Interviewer: The target is an acyl dehydratase from Rhodobacterales: MFFEDFTMDFEFQTSSRKISKKEILNFALEWDPQSFHIDEVAAQQSPYGGIIASGWQTLLVAFKLILDTKLFSESSIGSPGMNYVKWILPVRPDNSLQVFGKVVSCKKSKSKPDRGFVNIAYSVIRNKDELVCSYEATHLLWCRNN

The starting design is a 72-residue minibinder: GDAAVAASISTAIDLFLRVIESRYRRWLAQGGDDDDDDDDDDVISEAQFQSSLRQYRRLKRAVANGEPLYVQ

In silico complex, binder last:
Amino acid sequence: MFFEDFTMDFEFQTSSRKISKKEILNFALEWDPQSFHIDEVAAQQSPYGGIIASGWQTLLVAFKLILDTKLFSESSIGSPGMNYVKWILPVRPDNSLQVFGKVVSCKKSKSKPDRGFVNIAYSVIRNKDELVCSYEATHLLWCRNN
Amino acid sequence: GDAAVAASISTAIDLFLRVIESRYRRWLAQGGDDDDDDDDDDVISEAQFQSSLRQYRRLKRAVANGEPLYVQ
Repeated sequence: MFFEDFTMDFEFQTSSRKISKKEILNFALEWDPQSFHIDEVAAQQSPYGGIIASGWQTLLVAFKLILDTKLFSESSIGSPGMNYVKWILPVRPDNSLQVFGKVVSCKKSKSKPDRGFVNIAYSVIRNKDELVCSYEATHLLWCRNN
Repeated sequence: GDAAVAASISTAIDLFLRVIESRYRRWLAQGGDDDDDDDDDDVISEAQFQSSLRQYRRLKRAVANGEPLYVQ
């Protein structure tokens, strides 16, 4: 889809993806080696009561699910940022994640009329029924027929 | 600004509500019991729906009061 196709209040959803314990540990050992992400005993003694995924991994999994929709594949020029990220609930081994998006702003570029900015509010849901993360991303997209 | 961020967070929380309502209505349409075997779908039971409604209400209140969304 191109900039013009993302109208205000446009909604979409991704497929679901299961997050294994193995991938949680592998990611955290490299990128977020806090005890409650990597050490079973320490995690059990933590307020979380067990291993939880890094919040950064949740964002990366969510982004991959969004890209897998192919909605942005022909038009994306990248992203200038996110307006907020809120981690709300932990993601646990064998949880399934799914992302829901809603367009909250559409603005054509003033200086470059061949592209525009689309802001999308995202809800990341675990196991069909719990909100684990909320964030808003800005997508820089080509206009159609530029 | 801060008002636009609060509105965007509220939009994401309201999207969550619509998702769980849709999944609950689908569960009711299938007969309202666990007769469909578990994990197969985008359905949630009455108990799951009531739990998700409690999360929704808490999050809406937290946004309105400027409180953290994180749960300990």

Designer: Every structure and outcome here is a computed prediction, not a laboratory measurement.

Interviewer: Does I20Q/Q48N outperform the starting design in binding the target?

Designer: No, it is predicted to do far worse. Binder I20, on helix 1, rests against target D129, which Q48 on helix 2 only grazes. The new design has no reliable placement on the target, so its contacts cannot explain the loss. The start remains our working design.

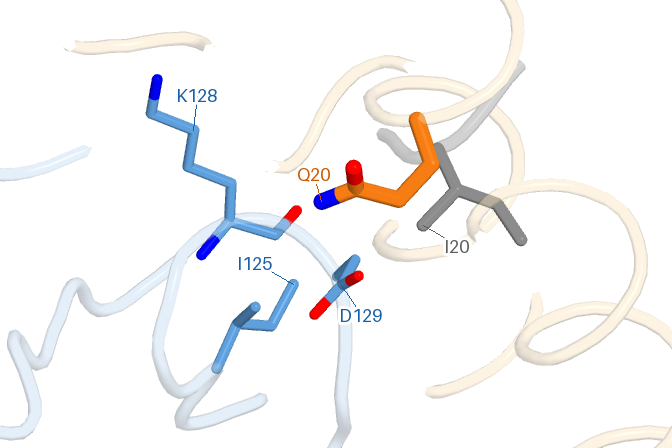
I20Q is laid onto the earlier pose near target I125, K128 and D129, with the old side chain gray, the new one orange and target residues blue. Dashes in these pictures mark polar contacts in a single prediction; the text follows the consensus of the predictions, so the two can differ.

Interviewer: Does A12I/S52K disrupt association with the target?

Designer: Yes, predicted association weakens. The backbone of binder A12, on helix 1, hydrogen-bonds to target S123, and S52 on helix 2 bonds to the backbone of target D129. Larger side chains may crowd these close approaches, though the new pose is too uncertain to show that.

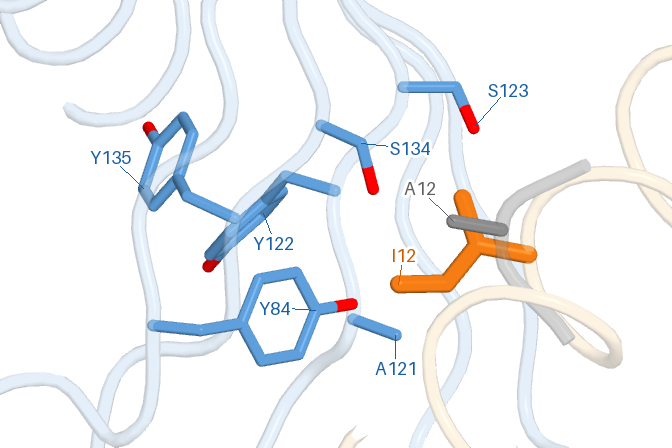
A12I is overlaid on the earlier pose among target Y84, A121 and S123.

Interviewer: Which binds more tightly, R23M/D40A or the working design?

Designer: The working design, by a wide predicted margin. Binder R23, on helix 1, hydrogen-bonds to target Q98 and the K128 backbone while lying against K128. D40, in a binder loop, has no lasting target contact. Methionine cannot replace arginine's side-chain hydrogen bonds, which makes R23M the likelier cause, but no dependable pose emerges to check.

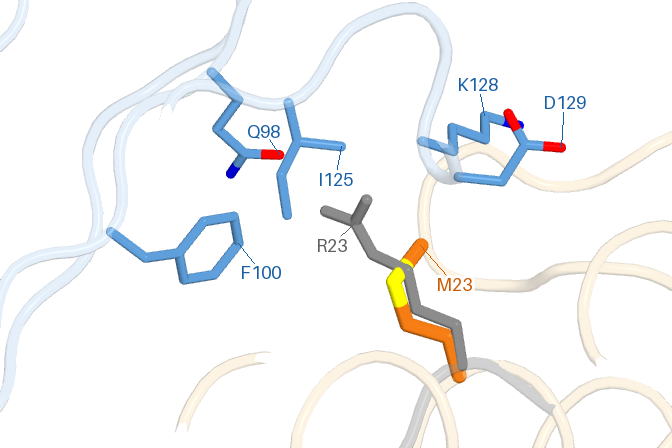
R23M is superimposed on the earlier pose beside target Q98, F100 and K128.

Interviewer: Does I20R/Y70F gain or lose affinity?

Designer: It loses a great deal of predicted affinity. In the working design, I20 meets target D129, and Y70, in the binder's tail loop, leans on target I88. Arginine might seem a natural partner for aspartate, but this design cannot be placed with confidence. Both polar replacements of I20 accompany large losses, hinting that its hydrophobic character matters, although neither comes alone.

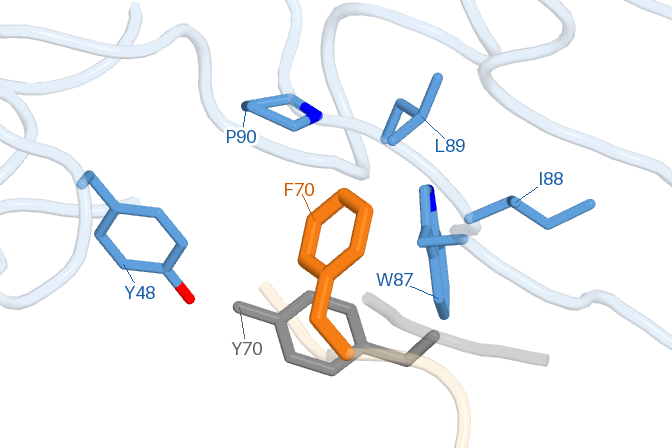
Y70F is shown with target Y48, W87 and I88.

Interviewer: Is it fair to say D41P/Y70W outperforms the working design?

Designer: No, predicted performance is on par, so the start stays. Proline, which lacks a backbone NH, loses the hydrogen bond from binder position 41 to target K128, but the binder's D40 and V43 backbones bond to it instead. W70 spreads beyond target I88 onto Y48, W87, L89 and P90. That broader contact brings no net benefit in this pairing.

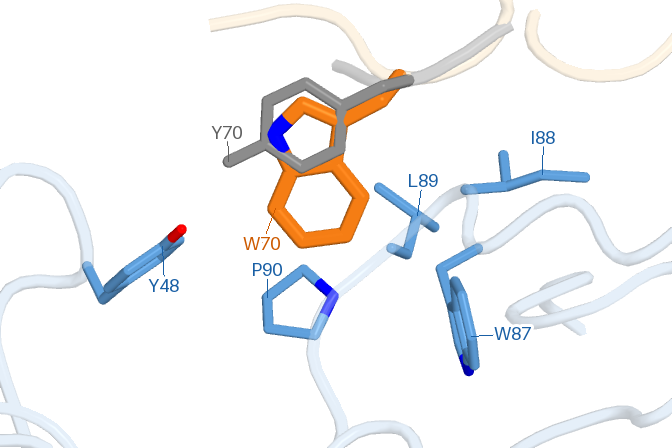
Y70W appears alongside target Y48, W87, I88, L89 and P90.

Interviewer: Does I9Q/D41S disrupt association?

Designer: No, predicted association improves, and this becomes the working design. On helix 1, Q9 keeps the backbone hydrogen bond and packing that I9 has with target Y84, while giving up contact with target K86. Binder S41 retains the backbone bond to target K128, and L59 on helix 2 now reaches target I88. Serine may ease repulsion within the binder's aspartate-rich loop, but the contacts do not settle which change helps.

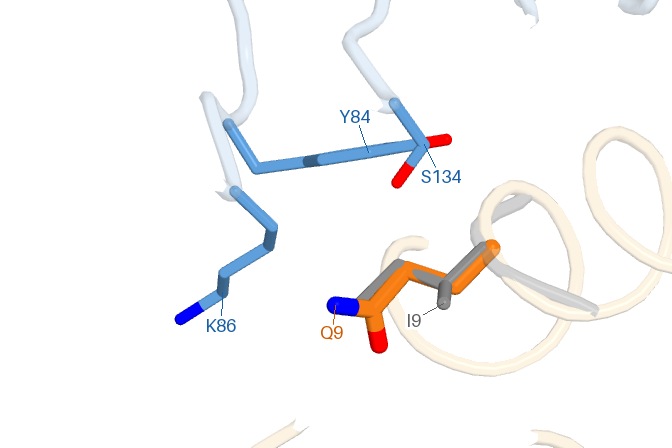
I9Q is drawn near target Y84, K86 and S134.

Interviewer: Compare Q9V/R23D with the working design. Which binds more tightly?

Designer: The working design is predicted to bind far more tightly. Binder Q9 sits on target Y84, and R23 links target Q98 and K128. The new design has no trustworthy pose. Since the start accommodates isoleucine, much like valine, at position 9, I suspect R23D: aspartate is much shorter than arginine and cannot donate the same hydrogen bonds.

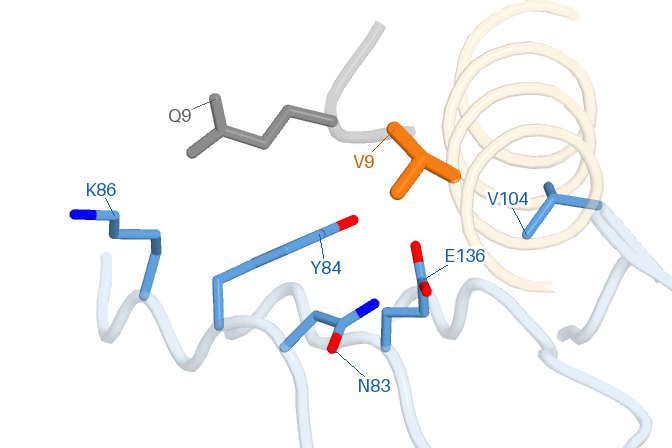
Q9V is laid onto the earlier pose near target N83, Y84 and K86.

Interviewer: Does R18Y/R23Y gain or lose affinity?

Designer: Predicted affinity drops sharply. R18, on helix 1, forms a salt bridge with target E11, which Y18 hardly reaches. Binder Y23 still bonds to target Q98 and lies against K128, but loses the bond to the K128 backbone. Binder I44 also leaves target D129. The lost polar links plausibly outweigh any relief from removing R18's charge near target K102.

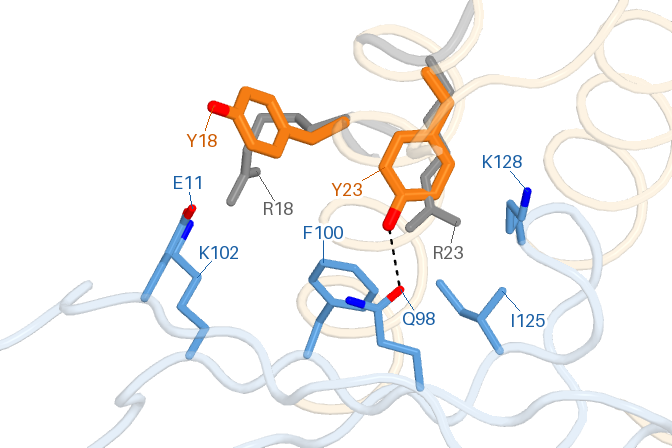
R18Y and R23Y are shown with target E11, Q98, K102 and K128.

Interviewer: Does I13V/V43F outperform the working design?

Designer: No, it is predicted to underperform. I13, on helix 1, brushes target S123 and L131, while V13 brushes only L131. Binder loop position 43 skims target K128 with either side chain, and binder V71 gains packing on target I88. These small differences do not explain the loss.

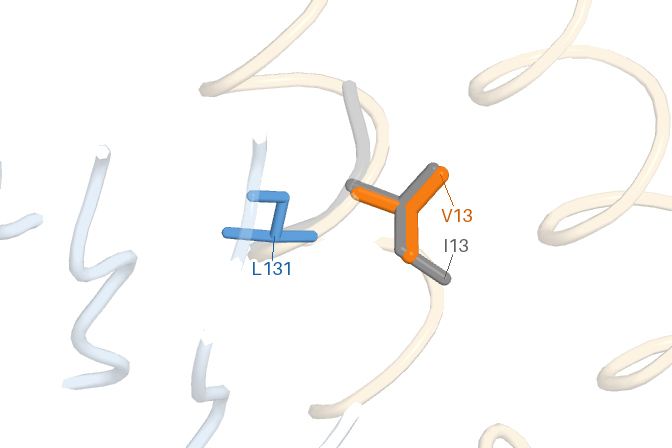
I13V is pictured beside target L131.

Interviewer: Does S8A/S41D disrupt association?

Designer: Yes, modelled association is weaker. On helix 1, A8 keeps its backbone bond to target Y84 and touches Y84 and E136, but lacks the serine hydroxyl that hydrogen-bonds to both. Returning aspartate to binder position 41 also loses the backbone bond to target K128 here. Either loss could contribute.

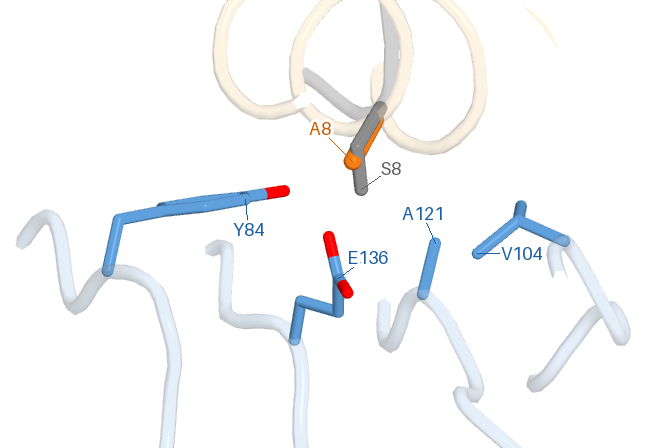
S8A is shown among target Y84, V104, A121 and E136.

Interviewer: Between Q48R/V71E and the working design, which binds more tightly?

Designer: Q48R/V71E does in the predictions, and it becomes the working design. Where Q48 scarcely reaches target D129, R48 forms a salt bridge with it and hydrogen-bonds to the target's N127 backbone, despite the like charge of K128 nearby. In the binder's tail, E71 keeps the backbone-to-backbone bond with target I88 and adds packing on L89. Binder D37, S41 and V43 also gain polar links to target K128, so the benefit may be spread across several sites.

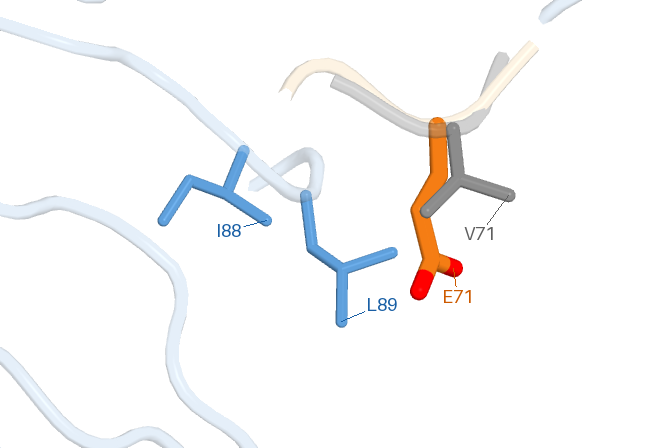
V71E is drawn with target I88 and L89.

Interviewer: Does T11V/L15A gain or lose affinity?

Designer: Neither: predicted affinity is conserved, and the working design stays. On helix 1, V11 lies against target K102 and V104 just as threonine does. A15 gives up leucine's packing on target F100 and G101 and only grazes S123. That packing seems dispensable, unless V11 compensates for it.

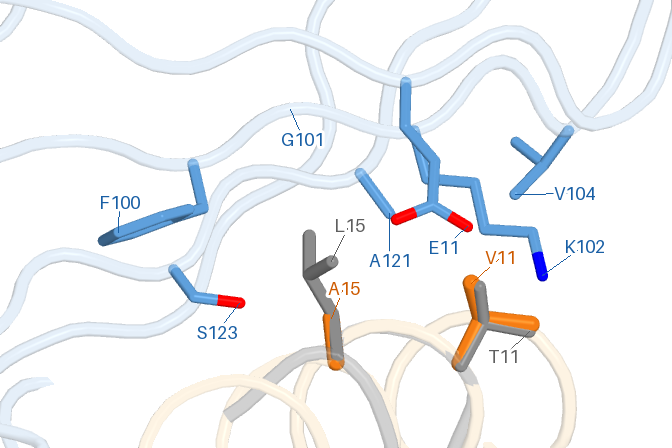
T11V and L15A appear near target F100, G101, K102 and V104.

Interviewer: Would you say A12G/R18K outperforms the working design?

Designer: Yes, it is predicted to bind better, and both changes carry forward. Binder G12 keeps the backbone bond to target S123. K18 preserves the salt bridge to target E11 and now packs against it, without arginine's close approach to the positive target K102. Binder L15 also gains contact with E11. Reduced repulsion may help, as may a closer fit at position 12, even though glycine usually costs helix stability.

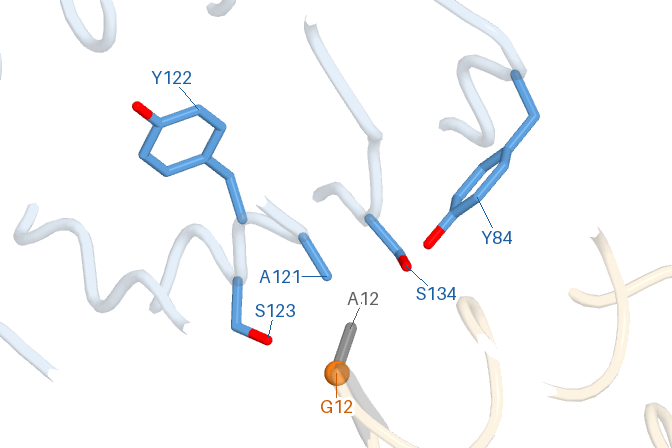
A12G is shown among target Y84, A121 and S123.

Interviewer: Does L15D/F16Y disrupt association?

Designer: Yes, the predicted disruption is severe. Binder D15 trades leucine's packing on target E11, F100 and G101 for contact with K102, and puts a negative charge beside E11. Next along helix 1, Y16 keeps phenylalanine's contacts with target I125, D129, E130 and L131 and adds a bond to the D129 backbone. Binder L59 loses target L131. Since alanine is tolerated at 15, the charge is a stronger suspect than the lost bulk.

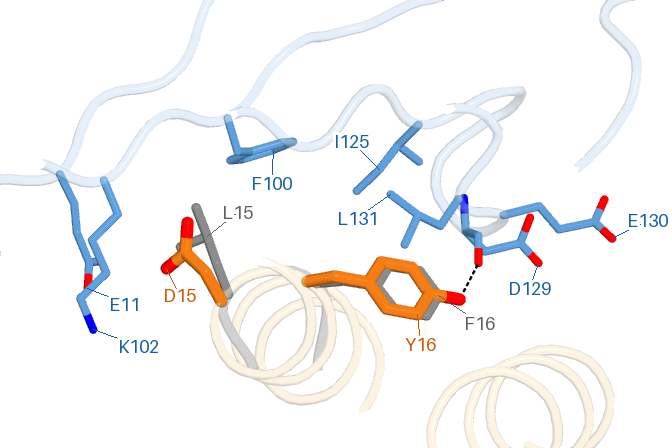
L15D and F16Y are drawn with target E11, K102, I125 and D129.

Interviewer: Which binds more tightly, L69F/Y70F or the working design?

Designer: The working design is expected to. In the binder's tail, F69 covers target K86 and I88 as leucine does. Y70 hydrogen-bonds to target Y48 in the current working design, whereas F70, lacking the hydroxyl, only rests against it. Binder L59 also loses contact with target L131. The missing hydrogen bond may account for part of the drop.

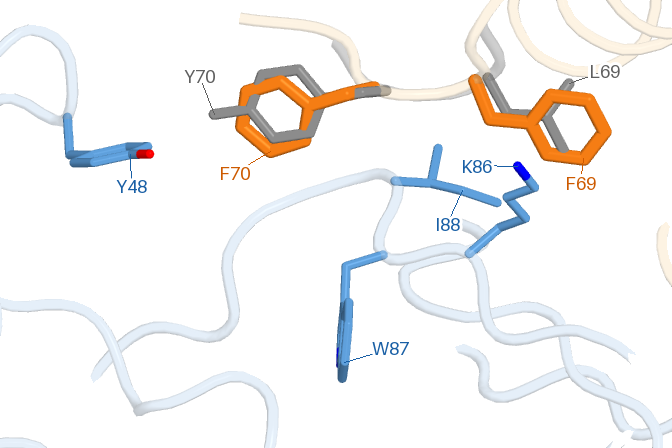
L69F and Y70F are pictured with target Y48, K86, W87 and I88.

Interviewer: Does S41D/I44H gain or lose affinity?

Designer: It suffers a large predicted loss. Binder D41 gives up both of serine's hydrogen bonds to target K128, and H44 loses isoleucine's packing on target K128 and D129. Binder D37, D38 and V43 lose their links to K128 too. The whole loop appears to let go of that lysine, though either change could be responsible.

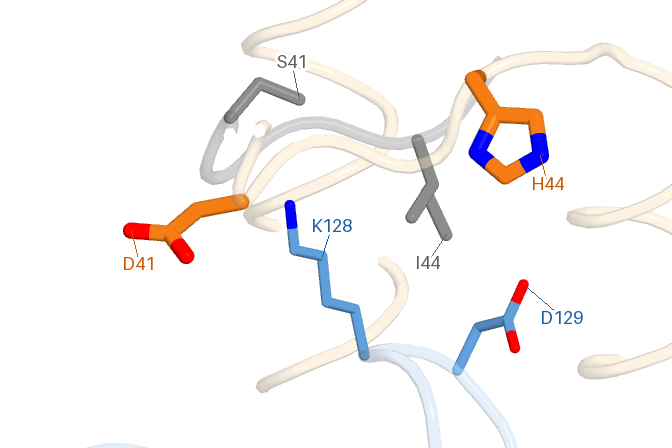
S41D and I44H are shown beside target K128 and D129.

Interviewer: Does S8V/L15E outperform the working design?

Designer: No, predicted binding is far poorer. Binder V8 loses the hydroxyl bonds to target Y84 and E136, and binder V5 and Q9 come away from Y84. Binder E15 forms a salt bridge with target K102, but sits near the negative target E11 and no longer covers F100 and G101. One new salt bridge apparently cannot repay those costs.

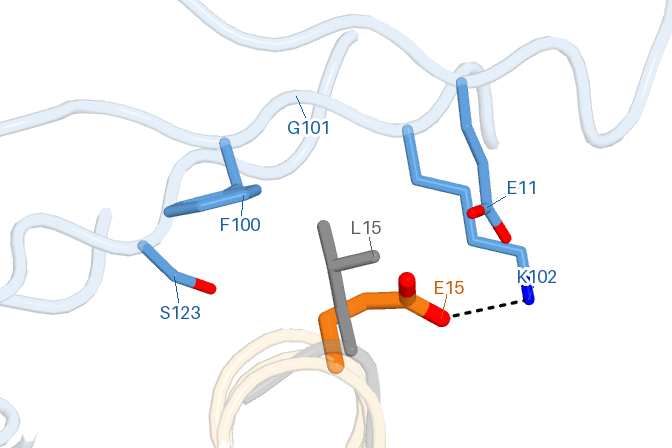
L15E appears with target E11, F100, G101 and K102.

Interviewer: Does R48K/Q55E disrupt association?

Designer: Yes, predicted association weakens. Binder K48 keeps the positive charge yet loses the salt bridge to target D129 and the bond to N127, suggesting that arginine's reach and shape matter. Also on helix 2, E55 lacks glutamine's amide donor, loses the bond and packing with target L131, and merely brushes target I88. Binder D37, L59 and E71 each lose a target interaction as well.

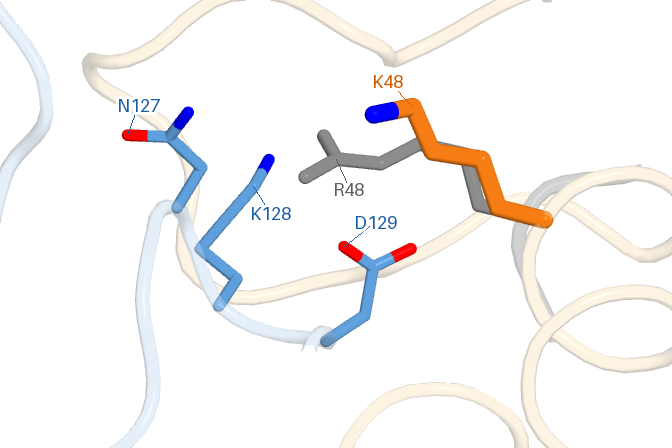
R48K is drawn near target N127, K128 and D129.

Interviewer: Which design is best overall?

Designer: The one carrying I9Q/A12G/R18K/D41S/Q48R/V71E. It is predicted to bind far better than the start, with a confidently modelled interface. Its sequence is: GDAAVAASQSTGIDLFLKVIESRYRRWLAQGGDDDDDDDDSDVISEARFQSSLRQYRRLKRAVANGEPLYEQ

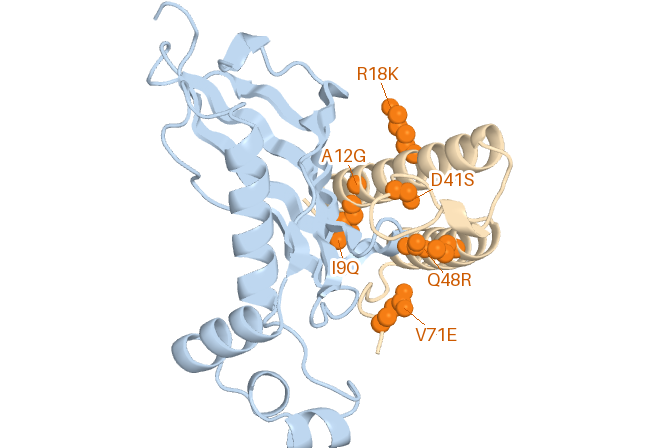
The whole final complex shows the target in pale blue and the binder in pale orange, with side chains that differ from the start as orange spheres.

Interviewer: What does this target want from a binder?

Designer: The changes all come in pairs, so preferences at single positions are inferences. On helix 1, the predictions favor a small hydroxyl at 8 for target Y84 and E136, a tiny residue at 12 near target S123, and lysine at 18 for target E11. They favor an uncharged side chain at 15, and arginine at 23 to span target Q98 and K128. Binder F16 and V19 supply hydrophobic packing around target I125.

In the binder's central loop, they favor serine at 41 and isoleucine at 44, helping to surround target K128. On helix 2, they favor arginine at 48 for target N127 and D129, with S52 and Q55 bonding to the target backbone at D129 and L131. The favored tail pairs its backbone at 71 with target I88 and offers the Y70 hydroxyl to target Y48.

The predictions argue against acids at binder positions 15, 41 and 55, bulk at 12 or 52, polar replacements for I20, and giving up R23. Overall, they favor keeping the hydrogen bonds to this target's strands and K128 loop over simply adding larger side chains.